A tryptophan, the only aromatic residue in the site, sat among leucines, small side chains and acidic groups near the C-terminus of the target, a co-chaperone DjlA N-terminal domain-containing protein from Magnetospira sp.

Target sequence: MFLGRLNQPQKASFLAMAQKVILADGRVEESEKQLLNRRIAEMGGDIRSPAEEVYGDSNTEIFEDRSAQIIALMELYALVYADSDGDPQELAMLGPLVRDWGIEESACREIETWAALRSDDLAVGEALLESLSQ

The starting design was a helical minibinder of 83 residues: MERLREILREAKKAESLEELDRLAREAIRVGKESGADPEKIEKAVKEHNKNAEKVMKIGPDLLVRMKIIHYGLIYRIIKLVAQ

All structures were modeled, and every effect on binding is a computed estimate that no experiment has checked. Each substitution was made on the template, meaning the best design up to that point. Residues numbered above 100 belong to the target, and lower numbers belong to the binder unless stated otherwise.

At the start, the binder's fourth helix laid V64, R65, I68, Y71, Y75 and R76 across the site. Its third helix and the following loop reached R109, L117 and D121, while K12 in its first helix hydrogen-bonded to S131.

I68Y, in the fourth helix, was disfavored by the calculation. The isoleucine had rested against the target's E110, T113 and the tryptophan, W114. With tyrosine there, the binder could not be placed reliably, which suggests that this central spot had too little room for a long, rigid ring.

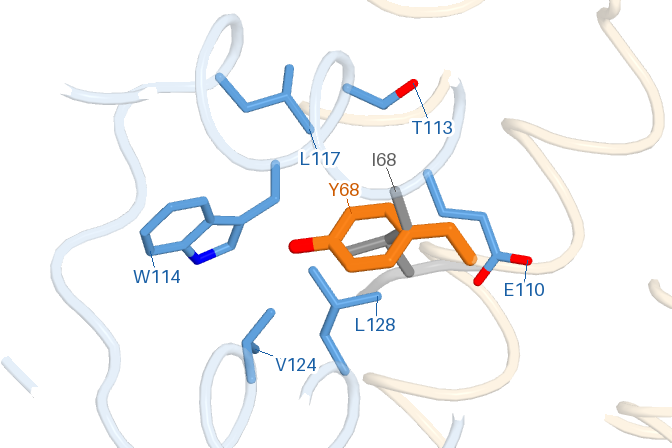
I68Y beside target E110, T113, W114 and L117, with the old side chain in gray, the new one in orange and target residues in blue. The close-ups each come from a single predicted structure, whose polar contacts are dashed; some don't hold up in repeat predictions, and the text doesn't count them.

K12R, in the first helix, was strongly favored, and this design became the template. Lysine had hydrogen-bonded to both the backbone and side chain of S131. Arginine kept only the backbone bond, while binder Y71 gained packing against E110. Arginine's longer reach and broader charged group may suit this edge of the site, but the contacts did not explain so large a gain.

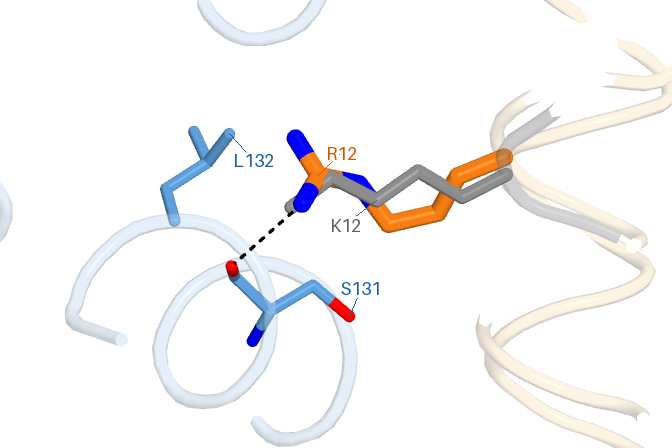
K12R with target S131 and L132.

The calculation strongly disfavored R76E. This fourth-helix arginine had formed a salt bridge with D121 and leaned on A123, and the glutamate design had no dependable binding arrangement. Reversing the charge probably turned attraction into repulsion, especially as binder E47 already lay close to D121.

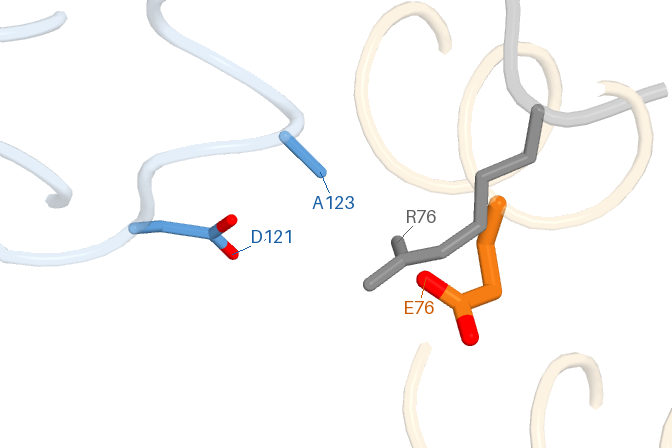
R76E with target D121 and A123.

I68Y, repeated on the template carrying R12, was strongly disfavored. Isoleucine's fit against E110, T113 and W114 again gave way to an uncertain placement. The improvement in the first helix evidently did not make a bulky ring acceptable here.

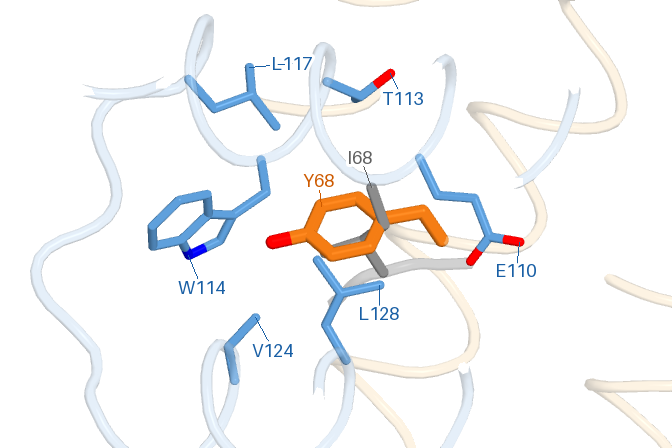
I68Y among target E110, T113, W114, L117, V124 and L128.

R76Y was heavily disfavored by the calculation. Tyrosine gave up the salt bridge to D121 and only grazed A123. The third helix also lost the hydrogen bond from N51 to D121 and a salt bridge that the template made from K54 to D120. New packing of I68 against L117 and Y75 against A123 did not compensate, nor did separating E47 from D121. The arginine probably helped hold the binder against this whole acidic loop.

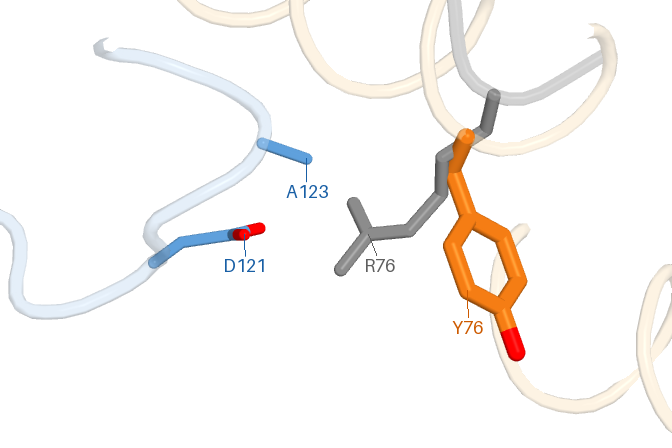
R76Y next to target D121 and A123.

The design carrying Y71H, in the fourth helix, was strongly disfavored. Tyrosine had hydrogen-bonded to E110 and lain against both E110 and L128, whereas the shorter histidine met A127 instead. V64 and I68 lost their packing with E110 and the K54 salt bridge disappeared, although R12 gained a hydrogen bond to S131. Histidine seemed unable to span the same distance.

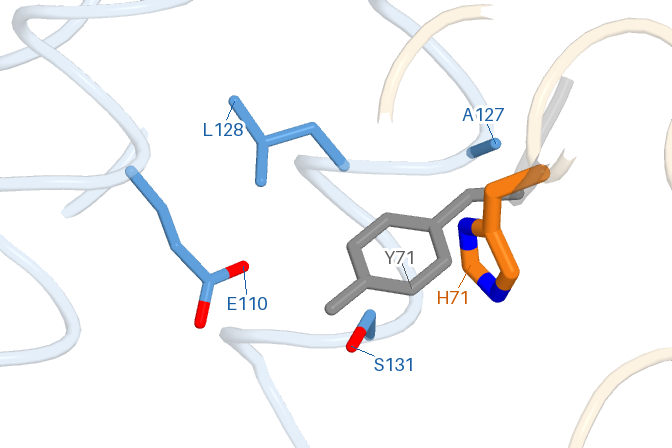
Y71H with target E110, A127, L128 and S131.

Y71W was also strongly disfavored. The contacts with E110 and L128 gave way to a complex that could not be modeled with confidence. Tryptophan offers ample aromatic surface, but it is wider and lacks the terminal hydroxyl, so tyrosine's particular shape and hydrogen bond probably mattered.

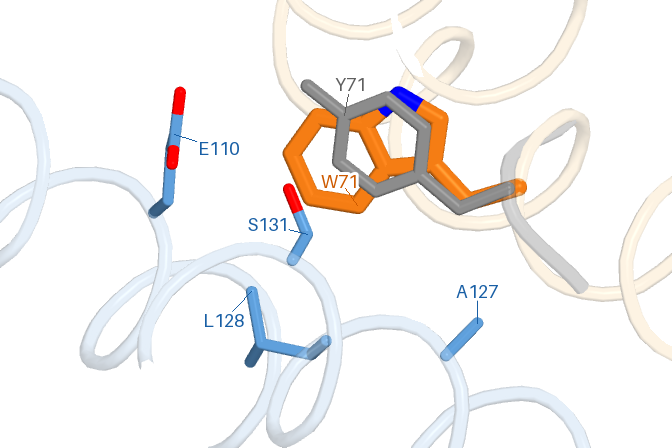
Y71W with target E110, A127, L128 and S131.

In the first helix, R5F was strongly disfavored by the calculation. Both arginine and phenylalanine made only glancing contact with E130, so the contacts left the result unexplained. Losing a positive charge near an acidic surface was one possible cause.

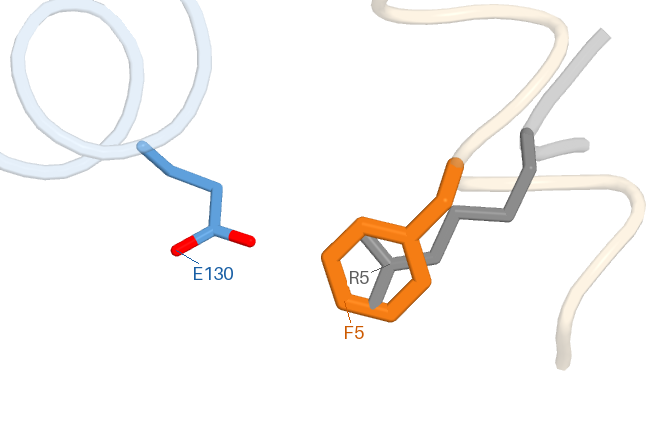
R5F near target E130.

V64H, early in the fourth helix, was disfavored. Valine had nestled against E110 and T113. The binder now adopted a different pose, with histidine contacting target R48 and target S49 and hydrogen-bonding to the latter. The shift suggests that a larger, polar ring fitted poorly in the space valine had occupied.

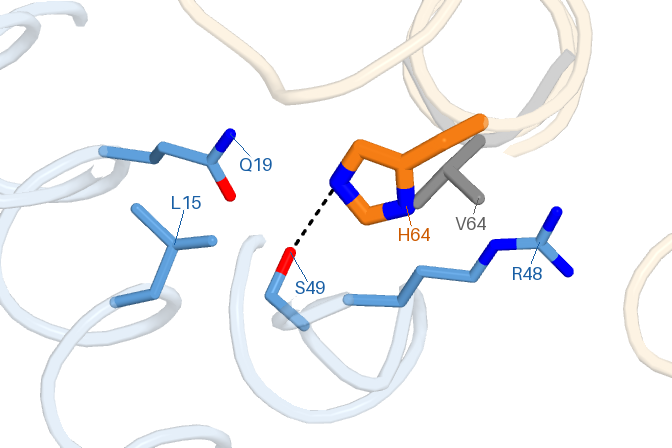
V64H with target L15, Q19, R48 and S49, the old binder overlaid on the new pose.

R12L gave a design that the calculation strongly disfavored. Arginine had donated a hydrogen bond to the backbone of S131, which a leucine side chain cannot do, and no trustworthy pose emerged. This position appeared to need a long, positively charged donor more than hydrophobic surface.

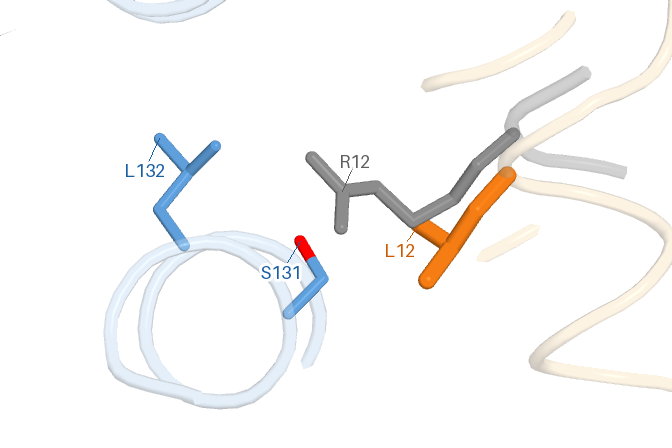
R12L beside target S131 and L132.

R65L, in the fourth helix, was sharply disfavored as well. Arginine had lain along T113 and L117 without forming a salt bridge to the target, yet leucine left the binder's position unresolved. The branched side chain may have lacked the necessary reach, or the positive charge may have helped at a distance.

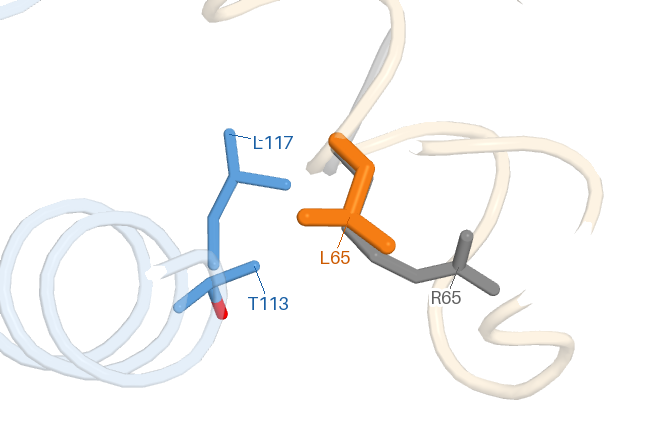
R65L with target T113 and L117.

Y75N was disfavored by the calculation. The tyrosine, farther along the fourth helix, had covered E126, A127 and E130, while asparagine retained only A127. Binder K79 gained a salt bridge to E130, but this apparently did not make up for the ring's broad contact.

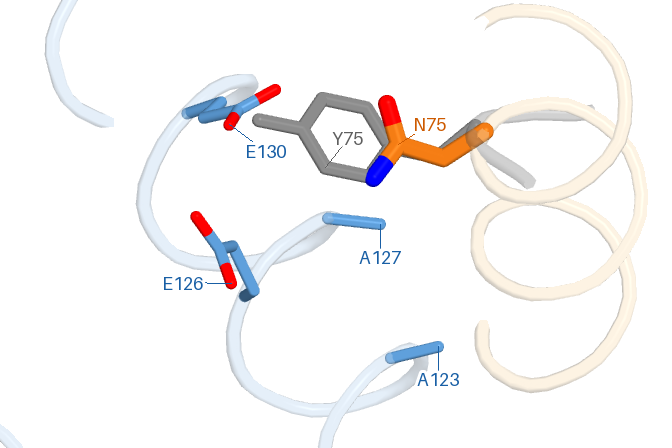
Y75N with target A123, E126, A127 and E130.

With R12Y, the design was strongly disfavored. The hydrogen bond to the S131 backbone was lost, and tyrosine merely brushed E110, S131 and L132. The salt bridge between K54 and D120 also went. A rigid, neutral ring seemed a poor stand-in for a flexible cation, even with a hydroxyl available.

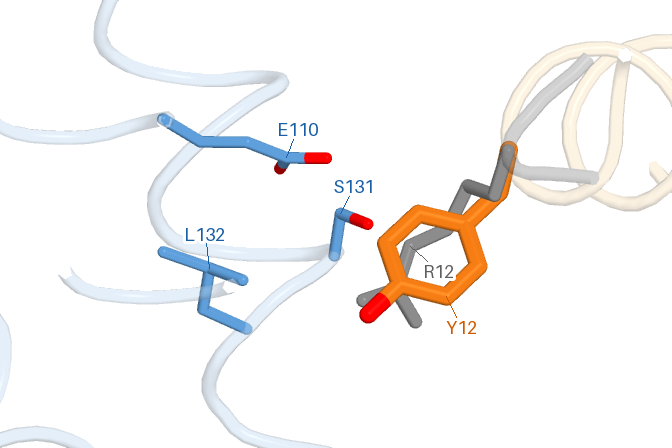
R12Y near target E110, S131 and L132.

V64E was strongly disfavored. Valine's compact contact with E110 and T113 was replaced by an unreliable placement of the binder. Glutamate would have brought a negative charge next to E110, and, like histidine, it was probably too large and polar for this spot.

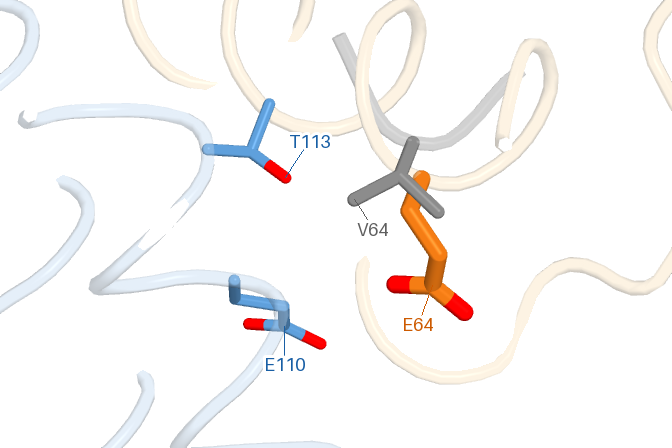
V64E with target E110 and T113.

The third-helix substitution N51Y was heavily disfavored by the calculation. Asparagine had hydrogen-bonded to D121, and with tyrosine the model found no convincing way to seat the binder. The much larger side chain likely crowded the target loop while removing a well-placed donor.

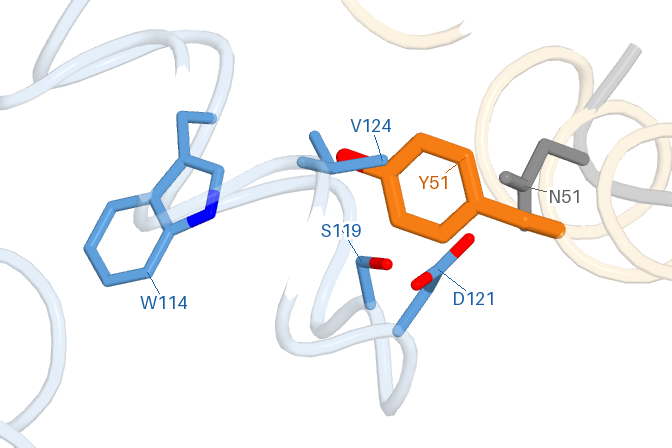
N51Y with target W114, S119, D121 and V124, the variant overlaid on the template's pose.

Y71I was strongly disfavored. Isoleucine lost tyrosine's hydrogen bond to E110 and its packing with E110 and L128, and scarcely reached A127. R12 gained a hydrogen bond to S131, but the K54 salt bridge went, as did the packing of V55 with L117 and V64 with E110. Taken with histidine and tryptophan, this suggested that the position needed both tyrosine's ring and its hydroxyl.

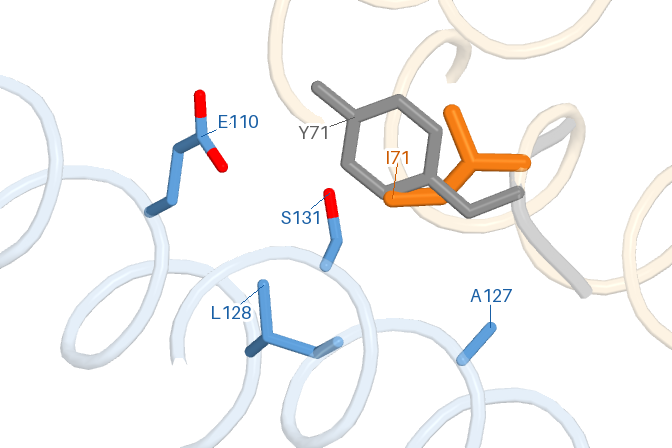
Y71I with target E110, A127, L128 and S131.

L8F, in the first helix, was strongly favored by the calculation, and it joined K12R in the template. Leucine had only skimmed S131, whereas phenylalanine settled against both A127 and S131, and R12 gained a hydrogen bond to S131. These small target side chains probably left a shallow space that the ring could fill without displacing the fourth helix.

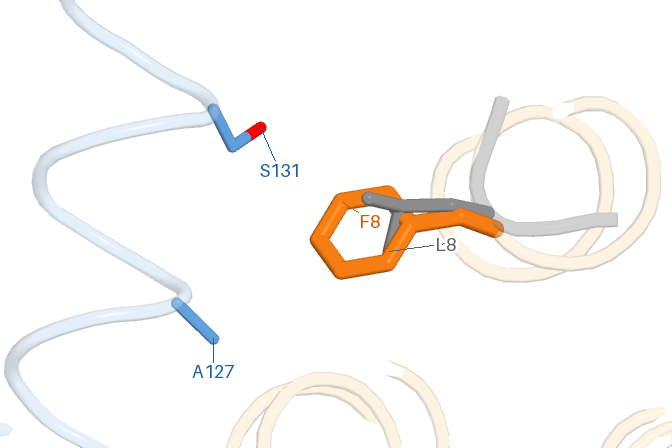
L8F with target A127 and S131.

Y75K was strongly disfavored. Tyrosine had lain across E126, A127 and E130, and with lysine the binder's placement became uncertain. Although a positive charge might complement the two glutamates, this result and the one for asparagine suggested that the patch was better served by the broad face of a ring.

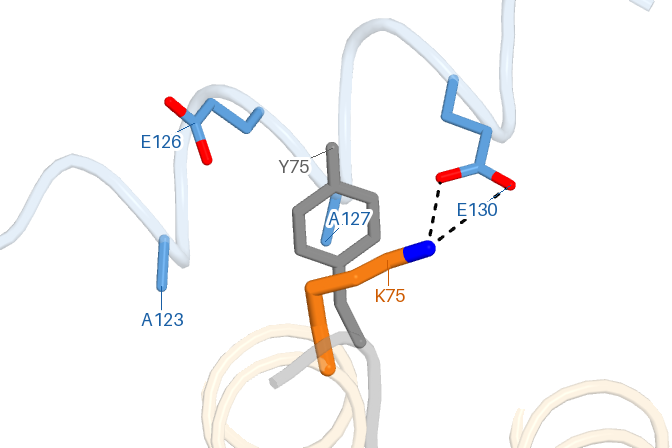
Y75K with target A123, E126, A127 and E130.

R12K, which restored the original lysine alongside F8, was neither favored nor disfavored to any clear degree, and the template kept arginine. In this template R12 formed a salt bridge with E110 and both hydrogen-bonded to and rested against S131. Lysine kept just a hydrogen bond to S131, so the contacts did not explain the tie. Arginine's earlier advantage seemed to depend on context, perhaps because F8 now supported the same edge.

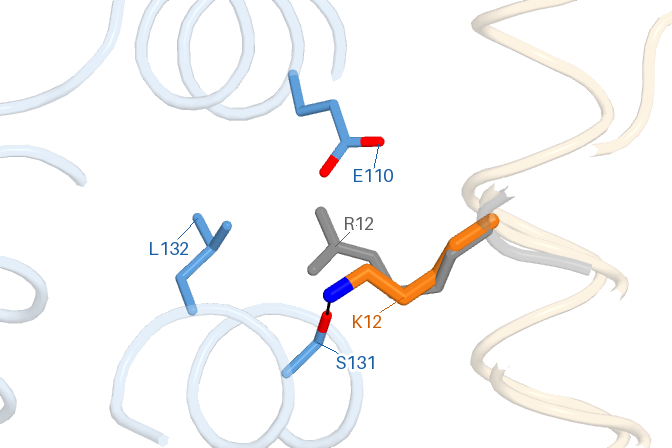
R12K with target E110, S131 and L132.

The best design overall carried K12R and L8F. The calculation strongly favored it over the starting design, and its interface was modeled with confidence.

Final sequence: MERLREIFREARKAESLEELDRLAREAIRVGKESGADPEKIEKAVKEHNKNAEKVMKIGPDLLVRMKIIHYGLIYRIIKLVAQ

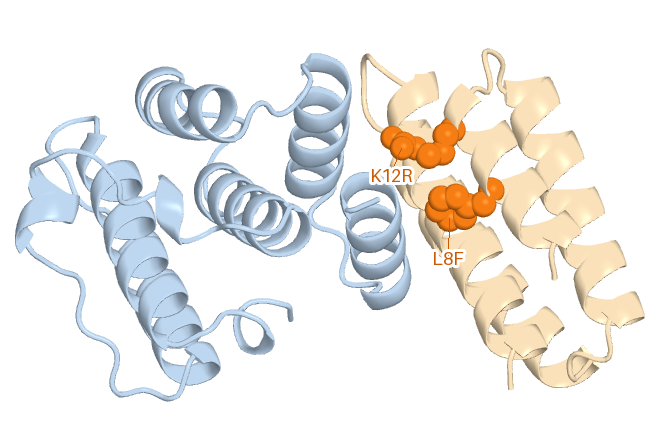
The whole final complex, with the target in pale blue, the binder in pale orange and the side chains from L8F and K12R as orange spheres.

Against this target, the predictions favored a closely fitted fourth helix. That meant compact aliphatic side chains at 64 and 68 against E110 and T113, with 68 also reaching W114, and a long arginine at 65 along T113 and L117. It also meant a tyrosine at 71 spanning E110 and L128, and another at 75 covering E126, A127 and E130. The acidic loop of D120 and D121 was met by positive charges at 54 and 76 and a small hydrogen-bond donor at 51. Both gains came from the first helix, where the predictions favored a phenylalanine ring at 8 over A127 and S131 and a flexible cation at 12, with lysine doing about as well as arginine once F8 was present. They disfavored added bulk at 51, 64 and 68, acidic residues at 64 and 76, every replacement tried for the two tyrosines, and neutral substitutes for the arginines at 5, 12, 65 and 76.